The binder covers a mostly nonpolar patch of loops and helix on its target, an ester cyclase from the Terrabacteria group, shown here as what may be a single domain. The binder is a 74-residue miniprotein that meets this surface with its beta strands. Every structure and outcome below is computed, with nothing measured at the bench.

Target sequence: MAEKENKIIARRFNEEVWDKGDEAALEELFAEDVVDHGAIPGQPSGREGHKYQLTLFRNAFPDLHVTTEDIFSEGDKVVSRWTARGTHQGELMGIAPTGNGVTIKGIDVLRIVEGRIVERWAQSNDLEMMQQLGVVPSPE

Starting binder: MLKLKSQMVFSNGVILVTFETGDILFIFLTEDGEMQGYFNKEKVAEIPVDEDMSAEEKKELAEELAEEIIESLQ

Backbone model:
Amino acid sequence: MAEKENKIIARRFNEEVWDKGDEAALEELFAEDVVDHGAIPGQPSGREGHKYQLTLFRNAFPDLHVTTEDIFSEGDKVVSRWTARGTHQGELMGIAPTGNGVTIKGIDVLRIVEGRIVERWAQSNDLEMMQQLGVVPSPE
Amino acid sequence: MLKLKSQMVFSNGVILVTFETGDILFIFLTEDGEMQGYFNKEKVAEIPVDEDMSAEEKKELAEELAEEIIESLQ
């Protein structure tokens, strides 16, 4: 069933591509011309753009570990809720390494056609990340 | 005089500016509908944001705020 296959793709996206940095899995899972609404500034279009994003974050957090918390599928879309953890050991978007540990939580929505990710939406708690990096104060 | 190293403008109205000195300006929207700017952990700006603003309008407002803060730091 396509929805079961789509959930497998979403899990591989989190756990092979992002958790392991598996670029071969990225090439397999993404359409070349994927539309990434979660693109960061300066990110190239398409699959190469997501590779740029992956490289940036894994360079900043070499020990990045991503856990899939929930996956839901309906039609050609799959939603995953995830948690990422890492230690800030490399430059992140101009921020020098802080050595701080971070926990980042988010949600991805993937549209999948013929077994390939063709469109992505993403939301994460960027303020919490910046607080953990020490860029802004944490609440007391 | 602070020299800009990078400026990253996100679609959700978040802006991250880094300077060659290692200084950081971070602009974001709070859940309470305020746009806040922090320079090196110190709040340097806070303005109200209308809930009816589009994502694009919020992005433009954040860019304007960043420019004002950067100019004031010179």

All mutations are in the binder. Each candidate is compared with the baseline, the best design so far.

What does methionine in place of Val14 do?

Result: Predicted affinity rises, and this candidate becomes the baseline. On strand 2, valine has no lasting contact with the target, whereas methionine rests against the target's Asp126. Its longer, flexible chain probably spans a gap. Binder Phe26 also gains the target's Leu127, although binder Phe10 and Leu16 each give up a contact.

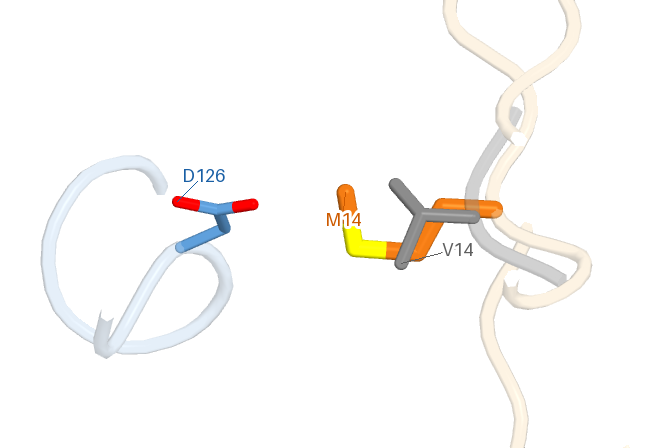
Methionine in place of Val14 near target Asp126, with the old side chain gray, the new one orange and the target's residues blue. Dashes in these pictures mark polar contacts in a single prediction; only those that persist from model to model count as bonds in the text.

How does phenylalanine in place of Ser6 fare?

Result: Predicted affinity is higher, so the mutation is kept. Serine on strand 1 only grazes the target's Met93 and Gly94. The ring lies against target Pro41 and Met93, plausibly burying more nonpolar surface. Binder Phe10 trades those same partners for target Asp126, and binder Ser11 gains a hydrogen bond to target Gln123.

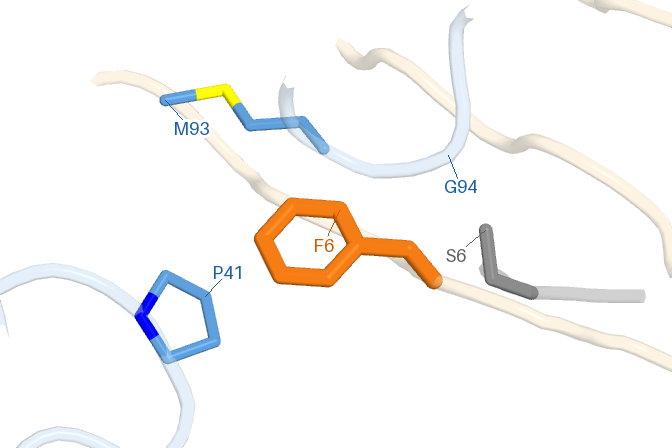
Phenylalanine in place of Ser6, with target Pro41, Met93 and Gly94.

What follows from serine in place of Lys5 and alanine in place of Gln7?

Result: The pair lowers predicted affinity, and the baseline stands. Lysine on strand 1 forms a salt bridge with the target's Glu91 and touches its Gly94; short, neutral serine keeps neither. Position 7 hardly meets the target either way, so the lost charge pairing is the likelier cause.

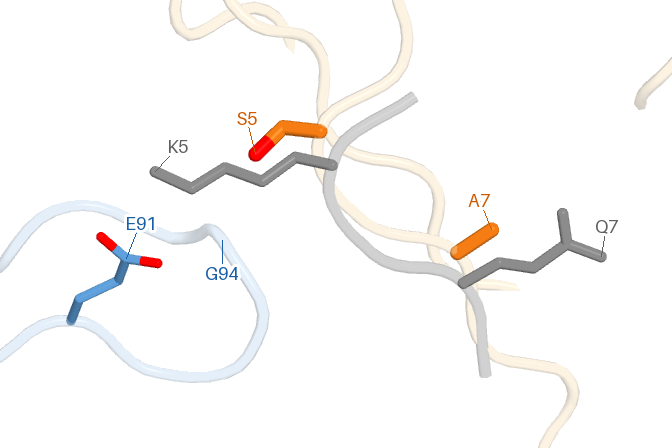
Serine in place of Lys5 and alanine in place of Gln7, with target Glu91 and Gly94.

What about lysine in place of Phe10, together with glycine in place of Lys41?

Result: Predicted affinity goes up, and both mutations carry forward. On strand 1, a ring lying against the target's acidic Asp126 gives way to a salt bridge, a better chemical match. In the binder's loop, glycine largely gives up lysine's contact with target Gly134, and binder Ser11 loses its hydrogen bond. The salt bridge may explain the gain, but neither mutation is tested alone.

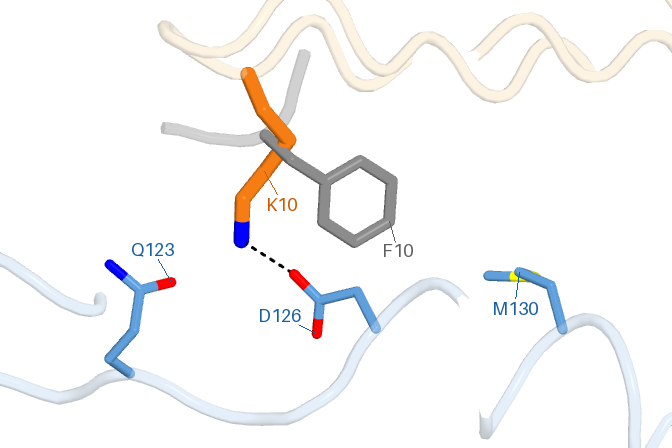
Lysine in place of Phe10, with target Gln123, Asp126 and Met130.

How do threonine in place of Ile15 and tyrosine in place of Phe28 compare?

Result: This candidate has higher predicted affinity and takes over as the baseline. Tyrosine on strand 3 keeps the ring's contact with target Leu127 and also reaches target Val136. Position 15 makes no sustained contact before or after. Wider coverage could be the reason, though an indirect effect of threonine remains possible.

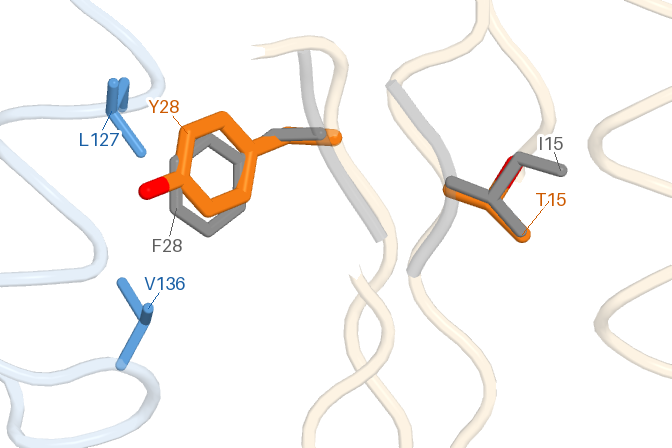
Tyrosine in place of Phe28 and threonine in place of Ile15, with target Leu127 and Val136.

What happens with tryptophan in place of Gln7 and asparagine in place of Tyr28?

Result: Predicted affinity falls sharply, and both are dropped. Tryptophan, like glutamine, only brushes the target's Pro41. Asparagine retains target Leu127 but loses Val136. A small polar amide is probably poor cover for these nonpolar residues, although tryptophan may share the blame.

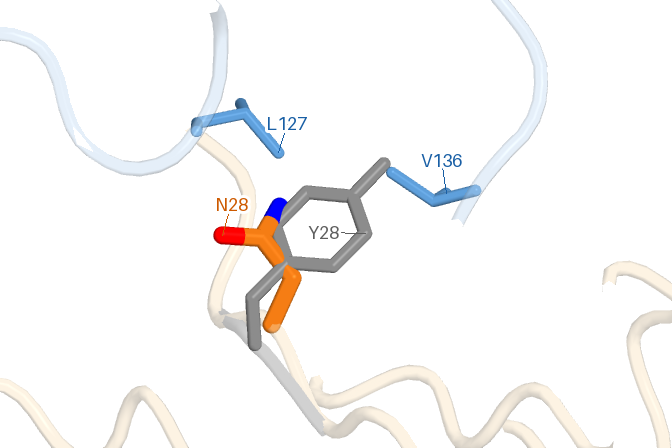
Asparagine in place of Tyr28, with target Leu127 and Val136.

What is the effect of phenylalanine in place of Met14?

Result: Predicted affinity is lower, so methionine stays. In the current baseline it touches the target's Asp126 and Leu127; the ring keeps Asp126 but exchanges Leu127 for Met130. A flexible chain may fit this helix better than a rigid ring.

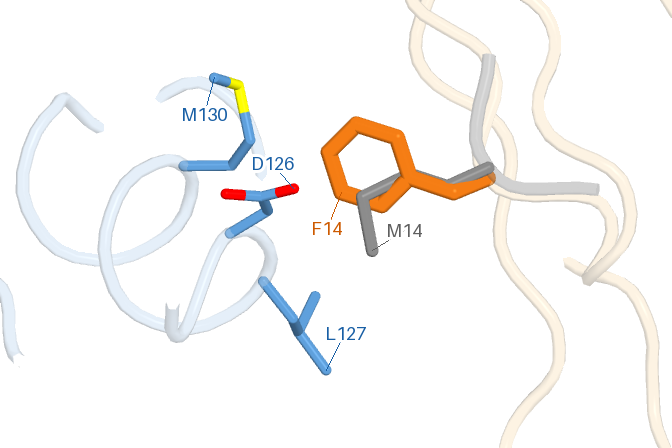
Phenylalanine in place of Met14, with target Asp126, Leu127 and Met130.

What comes of tyrosine in place of Lys5 and valine in place of Gly41?

Result: Predicted affinity is much lower, and the baseline holds. The binder is modelled in a different pose, without the salt bridge to target Glu91. Tyrosine meets the target's His37 and Trp121 and hydrogen-bonds to its Glu119, while valine meets its Gly106, Ser124 and Asn125. With the whole interface shifted, neither mutation can be singled out.

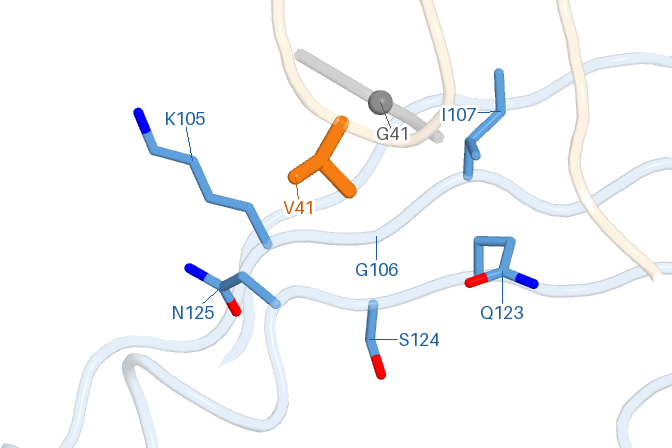
Valine in place of Gly41, with the old binder laid onto the new pose near target Gly106, Ser124 and Asn125.

How does the binder respond to arginine in place of Phe6 and leucine in place of Tyr38?

Result: A large drop in predicted affinity rules out the pair. No reliable binding arrangement emerges, so new contacts cannot be read. The candidate removes the ring on target Pro41 and Met93 and the strand 4 ring on target Val136 and Pro137; either loss could matter.

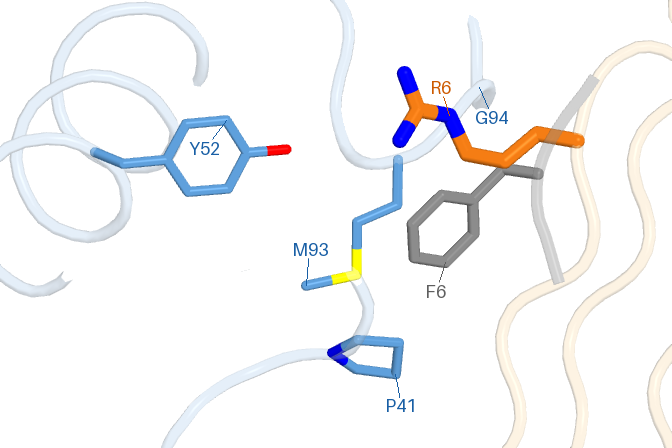
Arginine in place of Phe6, with target Pro41, Tyr52, Met93 and Gly94.

What about tyrosine in place of Phe6 with valine in place of Tyr38?

Result: Predicted affinity is far below the baseline's, and neither is kept. The new tyrosine still covers target Pro41 and Met93, but valine scarcely reaches target Val136 and Pro137. That lost packing is the visible suspect, though the added hydroxyl at position 6 may also carry a cost.

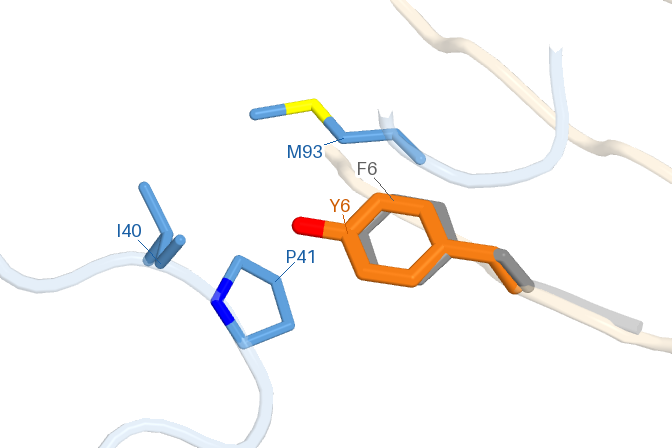
Tyrosine in place of Phe6, with target Ile40, Pro41 and Met93.

And if tyrosine in place of Phe6 comes with leucine in place of Phe26?

Result: Predicted affinity drops steeply, leaving the baseline unchanged. Tyrosine keeps the old contacts and adds a hydrogen bond to the backbone of target Pro41. On strand 3, leucine holds the target's Met130, Val135 and Val136 but loses its Leu127. The smaller side chain may underfill this nonpolar patch.

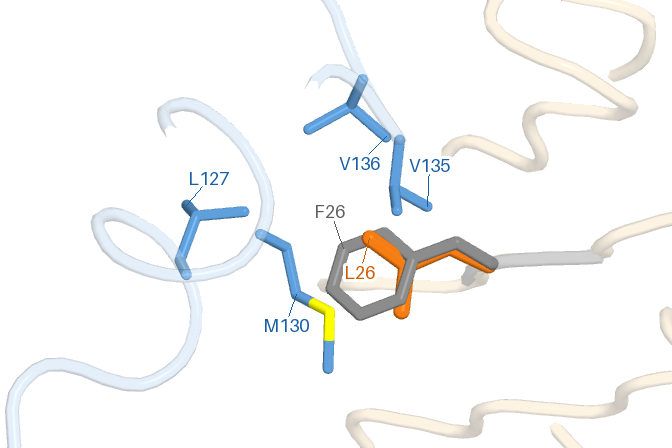
Leucine in place of Phe26, with target Leu127, Met130, Val135 and Val136.

What does leucine do in place of both Phe6 and Phe26?

Result: The candidate is set aside with much lower predicted affinity. Position 6 loses target Pro41, position 26 again loses target Leu127, and binder Leu16 slips off target Met93. Nonpolar character alone seems insufficient, with the breadth of a ring probably needed at one or both positions.

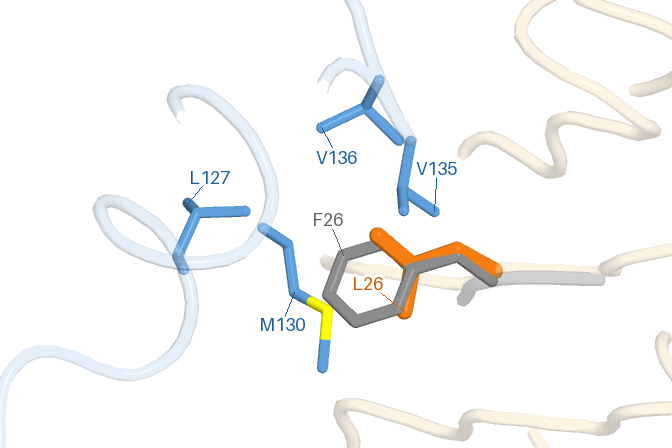
Leucine in place of Phe26, with target Leu127, Met130, Val135 and Val136.

How does asparagine in place of Phe6 perform?

Result: Predicted affinity declines, and phenylalanine remains. Asparagine touches target Met93 and hydrogen-bonds to its backbone, but leaves target Pro41, while binder Leu16 loses Met93. The polar bond apparently cannot repay the lost packing.

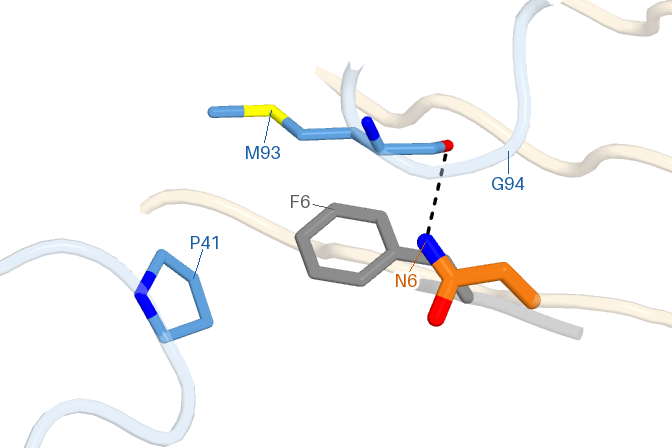
Asparagine in place of Phe6, with target Pro41, Met93 and Gly94.

What follows from tryptophan in place of Leu16 and phenylalanine in place of Tyr38?

Result: Predicted affinity is far lower, so both are discarded. On strand 2, tryptophan keeps leucine's contacts with target Met93 and Ile95, adding target Met130 and a hydrogen bond to the Met93 backbone. Binder Thr18 shifts its own hydrogen bond from target Met93 to Gly94, and binder Lys5 loses Gly94. Position 38 keeps its partners. Crowding is possible, but the contacts do not clearly explain so large a loss.

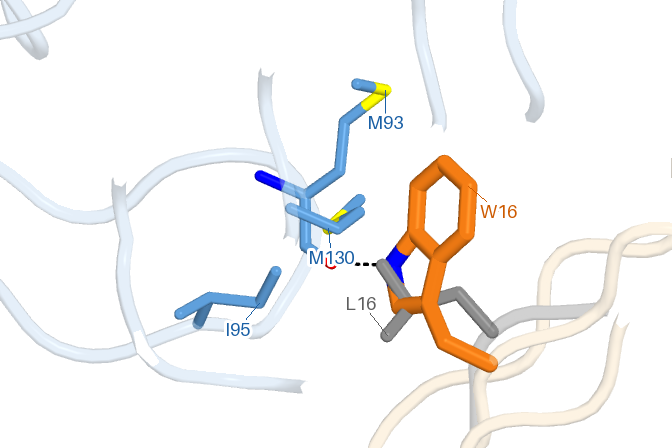
Tryptophan in place of Leu16, with target Met93, Ile95 and Met130.

What happens with alanine in place of Phe6 and phenylalanine in place of Tyr28?

Result: Predicted affinity falls a long way, and the baseline is retained. Alanine loses target Pro41 and only skims target Met93, which binder Leu16 also leaves. Position 28 still covers target Leu127 and Val136, pointing to the missing ring at position 6 as the likelier cause.

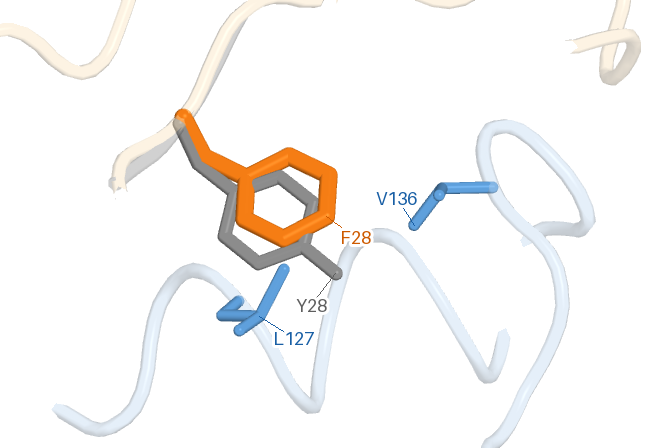
Phenylalanine in place of Tyr28, with target Leu127 and Val136.

How do tryptophan in place of Ile24 and valine in place of Gly41 fare?

Result: Both are rejected, with predicted affinity greatly reduced. The binder cannot be placed with confidence. Isoleucine on strand 3 sits against target Ile95 and Val135, where tryptophan may be too bulky. Valine might instead strain the binder's loop; it also appears in the earlier candidate that changes pose.

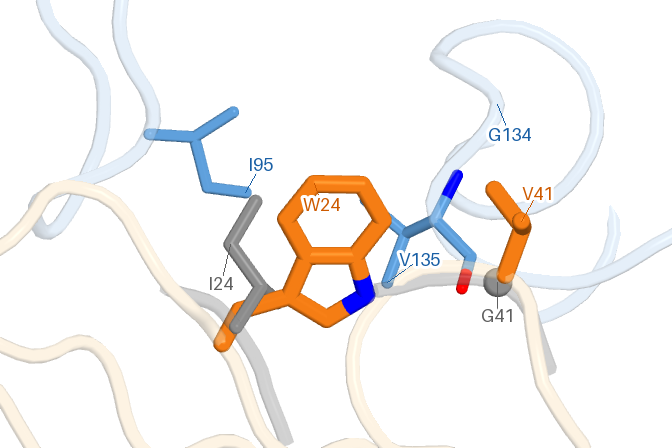
Tryptophan in place of Ile24 and valine in place of Gly41, laid onto the earlier design's pose near target Ile95, Gly134 and Val135.

What does glycine in place of Phe6 do?

Result: Predicted affinity is much lower, and the mutation is not kept. Without a side chain, position 6 loses target Pro41 and Met93. Binder Leu16 and Thr18 also lose their hold on Met93, suggesting that the ring helps seat its neighbours. Glycine may loosen the strand as well.

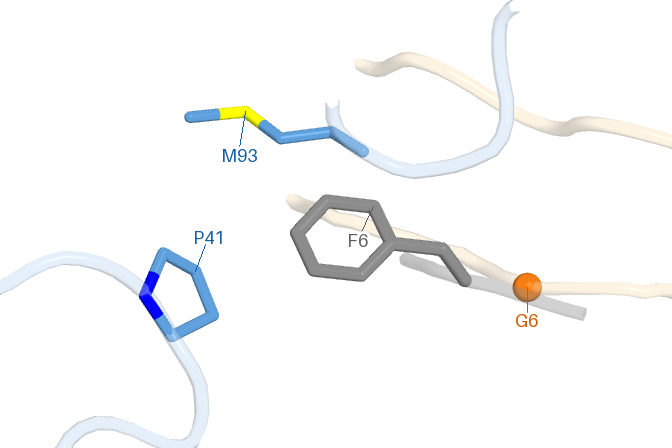
Glycine in place of Phe6, with target Pro41 and Met93.

The best design overall carries Phe6, Lys10, Met14, Thr15, Tyr28 and Gly41. Its predicted affinity is far higher than the starting binder's, and its interface is modelled with confidence.

Final binder: MLKLKFQMVKSNGMTLVTFETGDILFIYLTEDGEMQGYFNGEKVAEIPVDEDMSAEEKKELAEELAEEIIESLQ

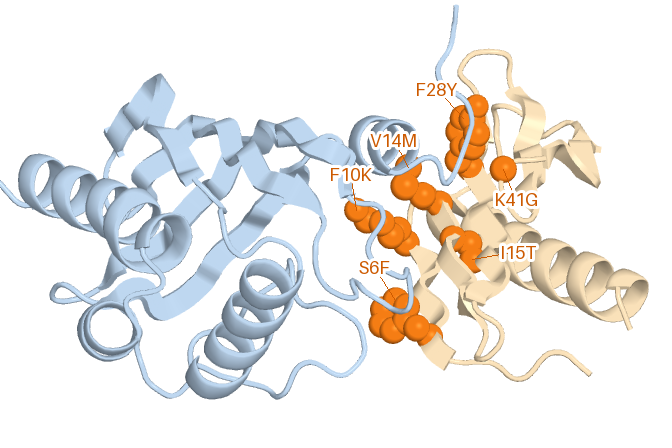
The whole final complex, with the target pale blue, the binder pale orange and side chains that differ from the start as orange spheres.

For this target, the predictions favor broad nonpolar packing flanked by positive charges. The clearest preferences are phenylalanine at binder position 6, over target Pro41 and Met93, and flexible methionine at 14, against target Asp126 and Leu127. Evidence from paired mutations supports aromatic rings at binder positions 26, 28 and 38, covering the target's surface from Leu127 to Pro137, and lysines at 5 and 10, facing target Glu91 and Asp126. The binder's Met8, Leu16 and Ile24 supply further nonpolar packing, while its Thr18 hydrogen-bonds to the backbone of target Met93.

The predictions disfavor shrinking the rings, trading their packing for a hydrogen bond, or putting phenylalanine at binder position 14. Less certainly, since each is tried only alongside another mutation, they argue against removing the binder's Lys5, placing tryptophan at 16 or 24, and placing valine at 41.